Q: What surface does this minibinder cover on its target, an MBL fold metallo-hydrolase from Selenomonas?

Target: MLYLIETHGPITTNTYLYGDDATQHAFLIDPGFEPERILAAIREKGITVERILLTHGHFDHIGAALAVSDALGALPICMWEKGRKYAESPNWNLSANFFPPAGFTLPAARMTYLPDGACLALAAAPACRLHLTATPGHTEDGCSYVSEAAARRTDGDRLAFVGDTIFRASYGATHFPGGDEPTLMQSIKTRLLTLPKDTLLLSGHSEPTTVGEERTRAWYR

Starting binder: MKTTLTEAEKAFLRERLEVFLEWLKEKDYSKEEKLENFAIFVGSMGANDAQYDVAMEEKEKLDEVLS

In silico complex, binder last:
């Protein structure tokens, strides 16, 4: 299954549930805001969330992560190992700008930091897998979660959760602290636009697009 | 970077801008803080100049929030 929840804070973020239809077990990706609305959707759909996955540490992708984790029995919150700096700093994650003076952070005890190339499988459905793929440049910690079928070039759900790496008809801004446009172009061109052309790209702030459609943009040539 | 957005793509961005401006209107923040938050919001929409142009079409709404 794949569900989009538009979570409204100051910035509206695409929060995703992705998982196995037979077991109703899923990953929750980028719980941005509105933890009660996320929890209501999980209960209403009969979904069991196994893990929370973060594409990067900006406040609008992590804002509901702790509340949802607590409500679901202290679920692990996973991100690329470079994300520690963002999770632990209100200035790096930009929450100090939107929720002064303190902002917010994620507690180290709830975090699971993973290397580039980590494979995340649902325990209840081990064939349902996401590959953590480092795609920095919007932030130092930006990563994407690439489905097994996209990563292996097999039939099945060809999709990637890309956060703010690439958007429909655009790409992530690089002027925030830790951003770097040459790094972002390298990430997009080598890690995402090399996936099968029918791979669905599911971003933080755009409508869905595909590798095939975005590959044609002049700014990637 | 320059491209033309479809009307559906523009509508998507306007809807999210309206949510942001309603949120910002309710905050007891300085004009400088509101402008900084607006710049961060525009950045969240991406690096494309067309997306910035959509945000600036609603400048009168921003000016009302800042007043």
């Amino acid at each position: 299954m794949l569900y989009l929840i538009e979570t409204h804070g100051p910035i509206t973020t695409n929060t995703y549930l992705y998982g196995d239809d037979a077991t109703q077990h899923a990953f929750l990706i980028d719980p941005g805001f509105e933890p009660e609305r996320i929890l209501a959707a999980i209960r209403e759909k009969g979904i069991t969330v196994e893990r929370i996955l973060l594409t990067h540490g900006h406040f609008d992708h992590i804002g509901a992560a702790l509340a949802v984790s607590d409500a679901l029995g202290a679920l692990p919150i996973c991100m690329w190992e470079k994300g520690r700096k963002y999770a632990e700093s209100p200035n790096w994650n930009l929450s100090a700008n939107f929720f002064p003076p303190a902002g917010f952070t994620l507690p180290a005890a709830r975090m699971t930091y993973l290397p580039d190339g980590a494979c995340l499988a649902l325990a209840a459905a081990p064939a349902c897998r996401l590959h953590l793929t480092a795609t920095p440049g919007h932030t130092e910690d930006g990563c994407s979660y690439v489905s097994e079928a996209a990563a292996r070039r097999t039939d099945g759900d060809r999709l990637a959760f890309v956060g703010d790496t690439i958007f429909r008809a655009s790409y992530g801004a690089t002027h925030f602290p830790g951003g770097d446009e040459p790094t972002l172009m390298q990430s997009i061109k080598t890690r995402l636009l090399t996936l099968p052309k029918d791979t669905l790209l599911l971003s933080g702030h755009s409508e869905p697009t595909t590798v095939g459609e975005e590959r044609t943009r002049a700014w990637y040539r | 970077m320059k491209t033309t957005l479809t009307e559906a793509e523009k509508a998507f961005l306007r809807e999210r801008l309206e949510v942001f401006l309603e949120w910002l209107k309710e905050k007891d923040y300085s004009k400088e803080e509101k402008l900084e938050n607006f710049a961060i919001f525009v950045g969240s929409m991406g690096a494309n100049d067309a997306q910035y142009d959509v945000a600036m079409e609603e400048k009168e709404k921003l000016d009302e929030v800042l007043s």

A: Mostly loops, with some strand and helix. The target offers nonpolar surface around Pro10, Phe98 and Phe176, exposed backbone around Tyr171, and charges at Glu6, Arg168 and Glu207. All structures and binding outcomes here are computed, not measured.

Q: Taking the binder's mutations step by step, is arginine 16 to histidine likely to harm binding?

A: Yes, likely very harmful. In the first helix, Arg16 forms a salt bridge with target Glu6 and hydrogen bonds to target Asn14 and the Thr12 backbone. Histidine, shorter and mostly uncharged, probably cannot replace these links, and the variant has no reliable placement.

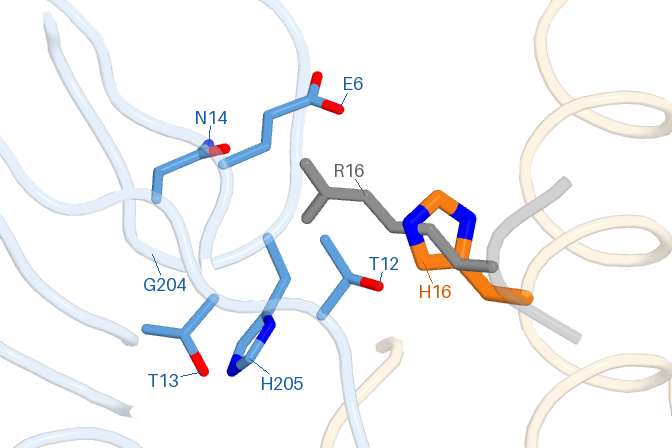
Arginine 16 (gray) to histidine (orange), with target residues including Glu6, Thr12 and Asn14 in blue. Here and below, any dashes link polar atoms that lie close in one sampled model; some don't hold up in repeat predictions, and the text doesn't count them.

Q: Is methionine 1 to tryptophan affinity-enhancing, affinity-reducing or neutral?

A: Strongly affinity-reducing, by prediction. Binder Met1 lies against target Tyr171 and Trp219. A rigid double ring may not fit where the flexible chain does, though the modelled complex is too uncertain to tell.

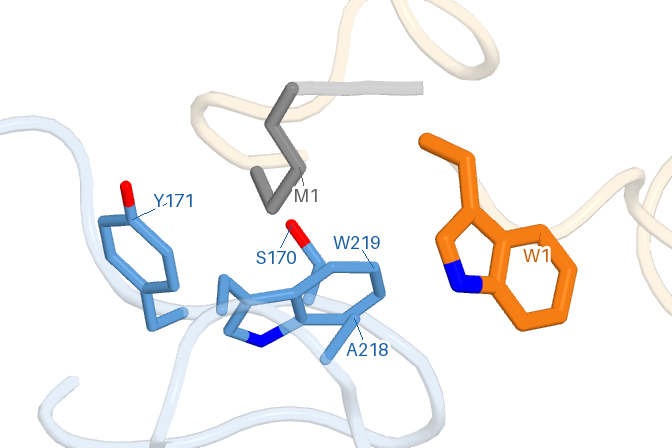
Methionine 1 to tryptophan, overlaid on the earlier pose near target Tyr171 and Trp219.

Q: Does arginine 16 to glutamate reduce binding?

A: Yes, predicted binding falls sharply, and no dependable arrangement emerges. The mutation puts a negative charge where arginine pairs with target Glu6, plausibly turning attraction into repulsion.

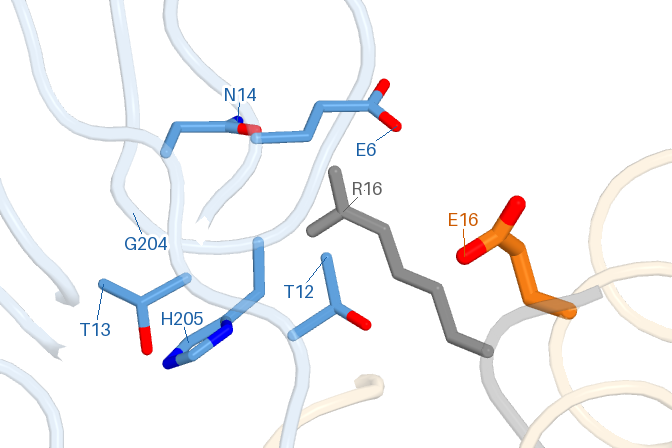
Arginine 16 to glutamate, near target Glu6, Thr12 and Asn14.

Q: Is alanine 47 to valine likely to be harmful?

A: Yes, likely very harmful. In a binder loop, Ala47 rests on target Tyr171 while its backbone hydrogen-bonds to target Ser170 and Tyr171. A branched side chain may crowd that close approach, but there is no trustworthy structure to confirm it.

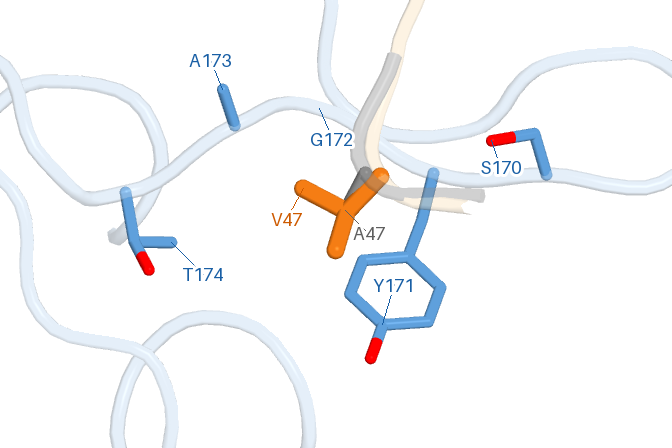
Alanine 47 to valine, near target Ser170, Tyr171 and Ala173.

Q: How would you classify methionine 1 to phenylalanine, arginine 16 to tyrosine and tryptophan 23 to phenylalanine together?

A: Strongly affinity-reducing in the prediction, with no clear docking position. Arginine's charge is gone, while the groups touching target Tyr171, Trp219, Pro10 and Phe98 change shape. No single mutation can be blamed.

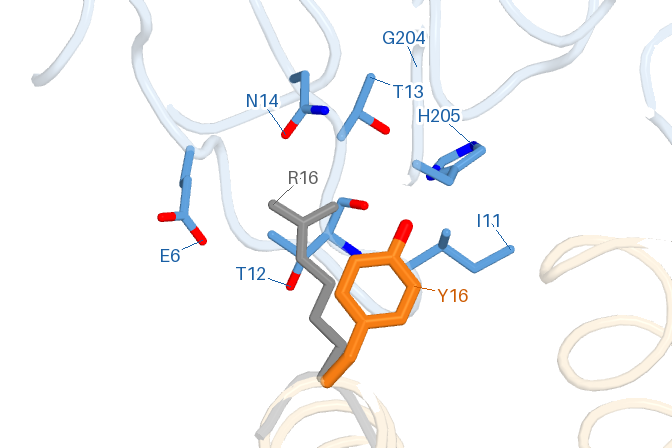
Arginine 16 to tyrosine, overlaid on the earlier pose near target Glu6, Thr12 and Asn14.

Q: Does tyrosine 29 to phenylalanine reduce binding?

A: No, it increases predicted binding, making this the current lead. In a binder loop, Tyr29 touches target Pro100 and hydrogen-bonds to the target's Phe98 backbone. Phenylalanine gives up that bond but lies against both residues, and binder Asn37 gains a hydrogen bond to the target's Asn97 backbone. This patch seems to suit a purely nonpolar ring.

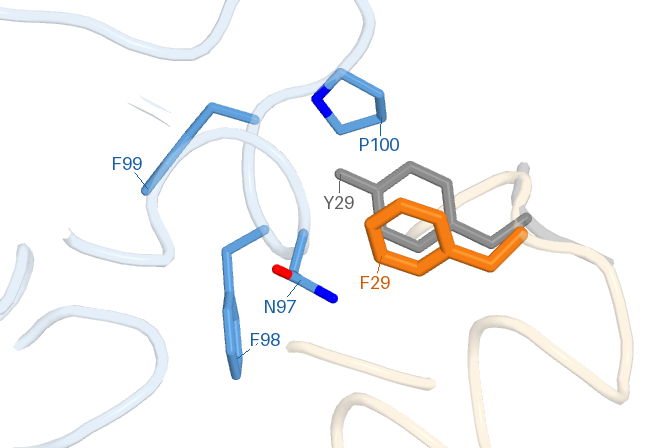
Tyrosine 29 to phenylalanine, near target Phe98 and Pro100.

Q: Is phenylalanine 12 to asparagine likely to hurt that lead?

A: Yes, a large loss is predicted. From the binder's first helix, Phe12 covers target His205, Ser206 and Glu207. Asparagine keeps no consistent contact, probably because it is too short.

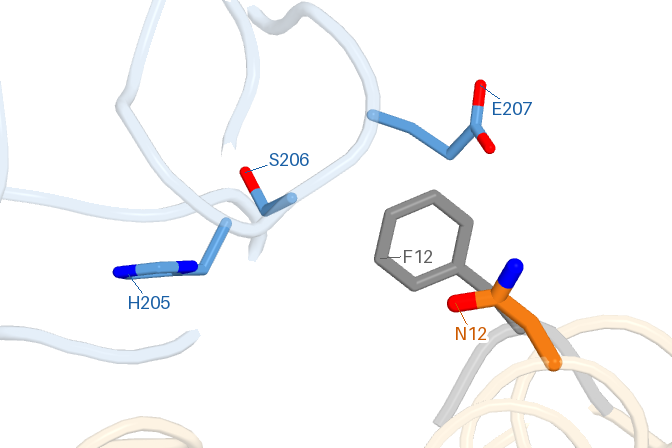
Phenylalanine 12 to asparagine, near target His205, Ser206 and Glu207.

Q: Is alanine 47 to isoleucine enhancing, reducing or neutral?

A: Strongly reducing for predicted affinity. Isoleucine keeps the backbone bond to target Tyr171, but loses the bond to target Ser170 and leans on target Ala173 instead of Tyr171. As with valine, extra bulk appears to disturb the loop's fit.

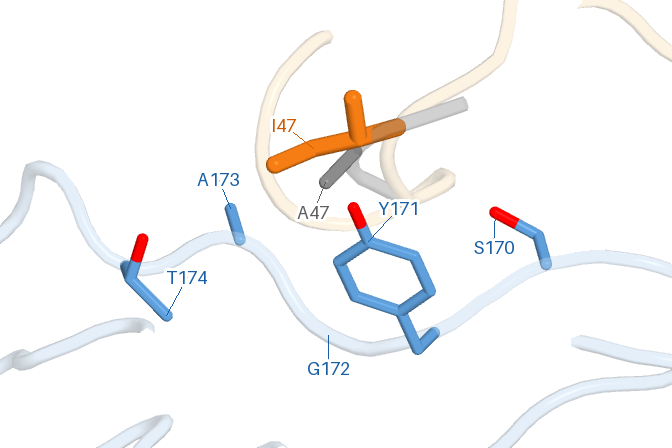
Alanine 47 to isoleucine, near target Ser170, Tyr171 and Ala173.

Q: Does asparagine 37 to alanine reduce binding?

A: No, predicted binding holds about level, and the current lead stays. This second-helix position loses its hydrogen bond to the target's Asn97 backbone but still touches target Phe98, while binder Trp23 gains contact with target Phe99. The bond looks dispensable.

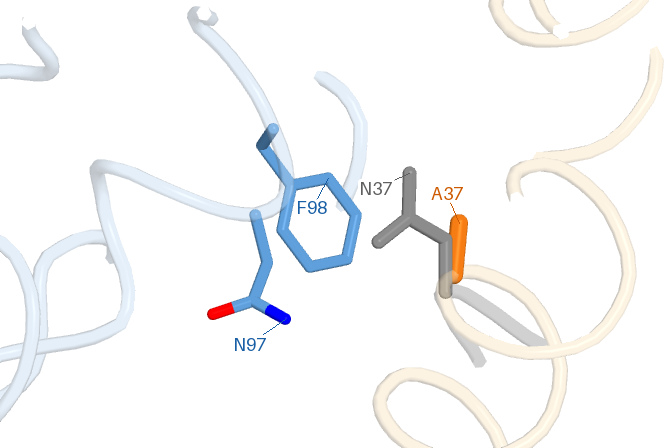
Asparagine 37 to alanine, near target Asn97 and Phe98.

Q: Is combining valine 19 to serine, methionine 45 to alanine and alanine 47 to tryptophan likely to be harmful?

A: Yes, likely very harmful. Binder positions 19 and 45 only graze the target before and after, whereas position 47 loses both backbone hydrogen bonds. Other contacts rearrange, with binder Phe20 leaving target Pro10 and binder Phe41 replacing Ser44 against target Ile11. Tryptophan's bulk is a reasonable suspect, but this step does not isolate it.

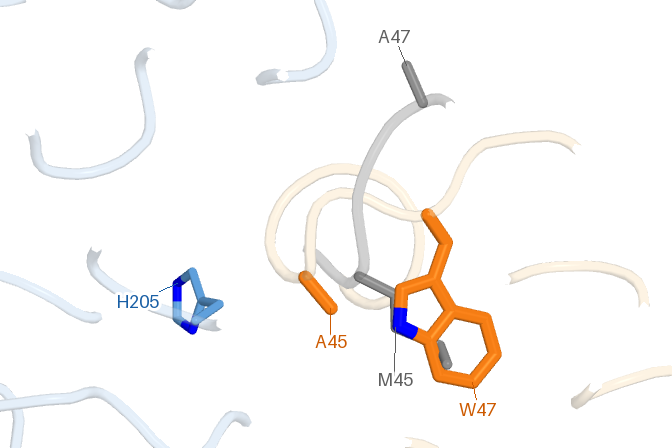
Alanine 47 to tryptophan and methionine 45 to alanine, with target His205 and the old binder overlaid on the new pose.

Q: How would you classify phenylalanine 12 to arginine, tryptophan 23 to valine and glycine 46 to tryptophan together?

A: Predicted to be strongly affinity-reducing, with no credible bound arrangement. The binder loses the rings that meet target His205 and Phe98, and gains a large one where its glycine skims the target's Ser170 loop. Their effects cannot be separated.

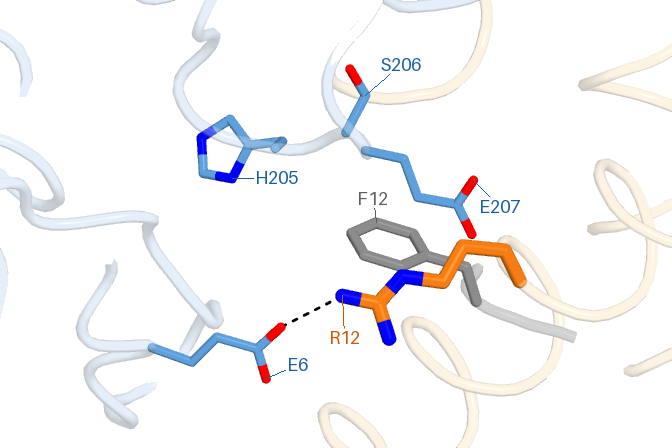
Phenylalanine 12 to arginine, near target Glu6, His205 and Glu207.

Q: Does methionine 45 to glutamine reduce binding?

A: No, computed binding improves, and Gln45 joins Phe29 in the current lead. From the second helix, methionine brushes target Phe167 and Ser170; glutamine also brushes target Ile11 and His205. An amide may suit these partly polar surroundings, but such light contacts do not really explain the gain.

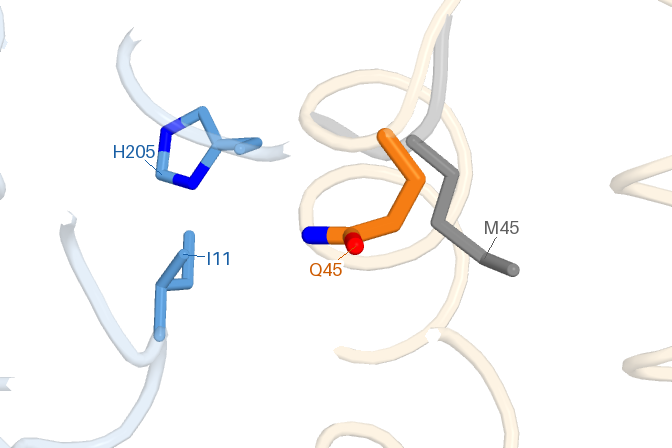
Methionine 45 to glutamine, near target Ile11 and His205.

Q: On this new lead, is phenylalanine 12 to asparagine likely to be harmful?

A: Yes, likely harmful again. The ring's packing gives way to faint contact with target Glu6 and Glu207. Binder Arg16 also loses its salt bridge to Glu6, and binder Glu9 now sits near the like-charged Glu207, which may add to the cost.

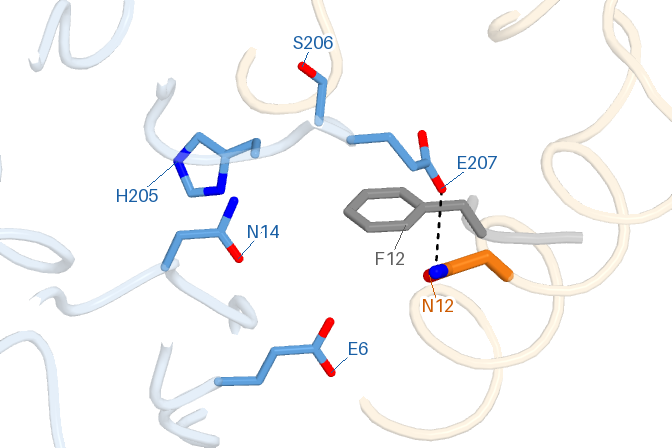
Phenylalanine 12 to asparagine, near target Glu6, His205 and Glu207.

Q: Together, are phenylalanine 12 to arginine, glutamate 22 to lysine and asparagine 37 to isoleucine enhancing, reducing or neutral?

A: Affinity-enhancing, by prediction, so all three enter the current lead. Binder Arg12 forms a salt bridge with target Glu207, binder Ile37 lies against target Phe98 without asparagine's hydrogen bond, and position 22 still makes no lasting contact. Binder Arg16 switches its hydrogen bond from the target's Thr12 backbone to that of His205, against which binder Gln45 now settles. The new charge pair plausibly helps, but the credit belongs to the set.

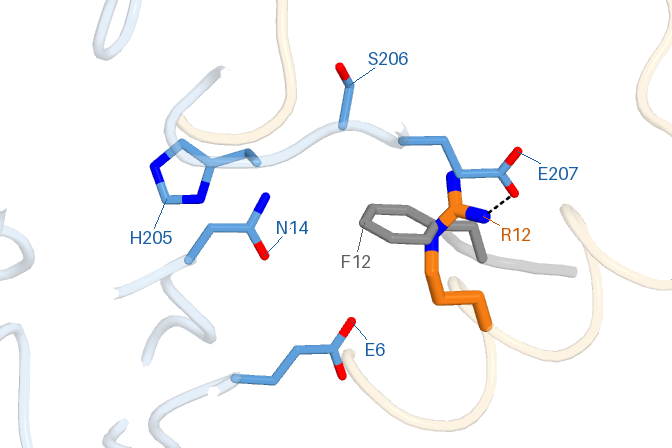
Phenylalanine 12 to arginine, near target His205, Ser206 and Glu207.

Q: Does glycine 43 to alanine reduce binding?

A: Yes, it reduces predicted binding. In the second helix, glycine lightly meets target Ala173, His175 and Phe176. Alanine presses against Phe176, but binder Gln45 loses its packing with target His205. The added methyl may nudge the helix out of place.

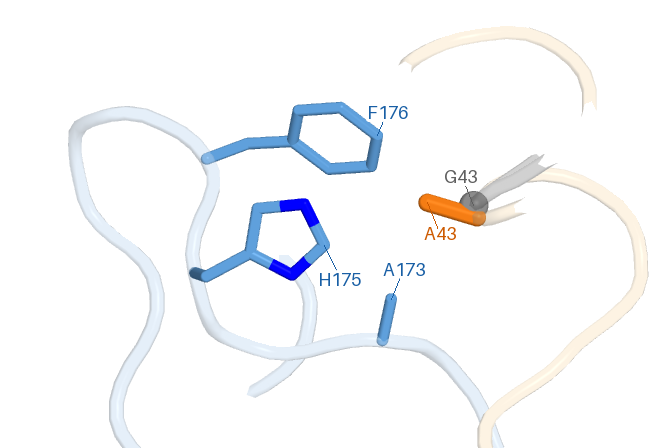
Glycine 43 to alanine, near target Ala173, His175 and Phe176.

Q: Is combining arginine 12 to asparagine, phenylalanine 29 to threonine and asparagine 48 to tyrosine likely to be harmful?

A: Yes, likely very harmful, and the binder's placement becomes uncertain. The mutations remove the charge paired with target Glu207 and the ring on target Pro100, and enlarge a loop residue whose backbone bonds to target Ser170. Any of them could contribute.

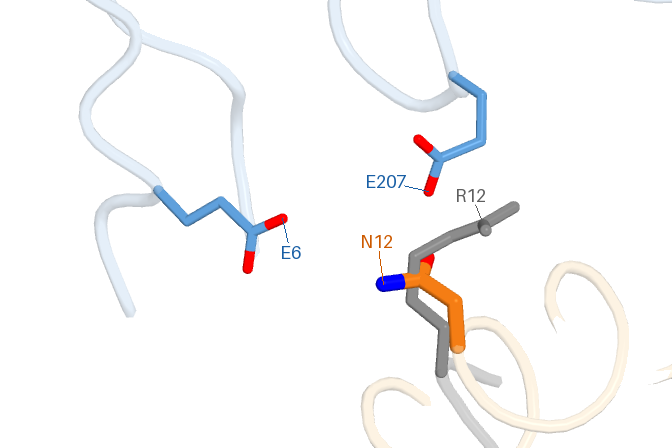
Arginine 12 to asparagine, near target Glu6 and Glu207.

Q: Which design comes out best overall?

A: The one carrying phenylalanine 12 to arginine, glutamate 22 to lysine, tyrosine 29 to phenylalanine, asparagine 37 to isoleucine and methionine 45 to glutamine. Its predicted binding is far better than the starting binder's, and its interface is modelled with confidence.

Final binder: MKTTLTEAEKARLRERLEVFLKWLKEKDFSKEEKLEIFAIFVGSQGANDAQYDVAMEEKEKLDEVLS

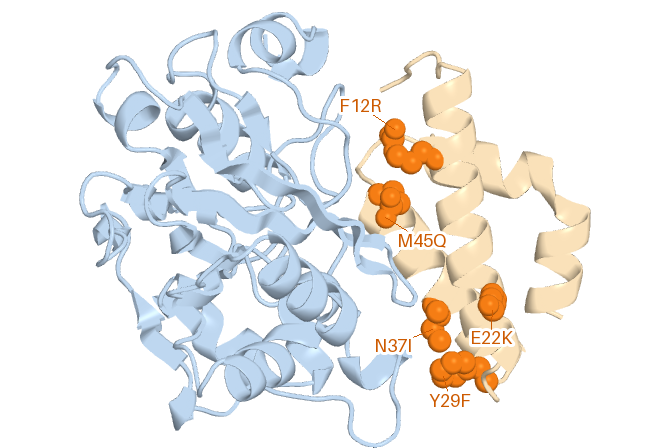
The final complex, with the target pale blue, the binder pale orange and the mutated side chains as orange spheres.

Q: What does this target want from a binder?

A: The predictions favor long, positive side chains at binder positions 12 and 16, facing target Glu207 and Glu6. They favor nonpolar cover for the target's Pro10, Phe98, Pro100 and Phe176, supplied by binder Phe20, Trp23, Phe29, Ile37 and Ile40, although position 37 also tolerates alanine or asparagine. Elsewhere on the binder, they prefer glutamine at 45, flexible methionine at 1, glycine at 43, and alanine at 47, where the backbone bonds to target Ser170 and Tyr171.

They disfavor histidine or glutamate at binder position 16, asparagine at 12, tryptophan at 1, and added bulk at 43 or 47, where the target seems to need a close approach.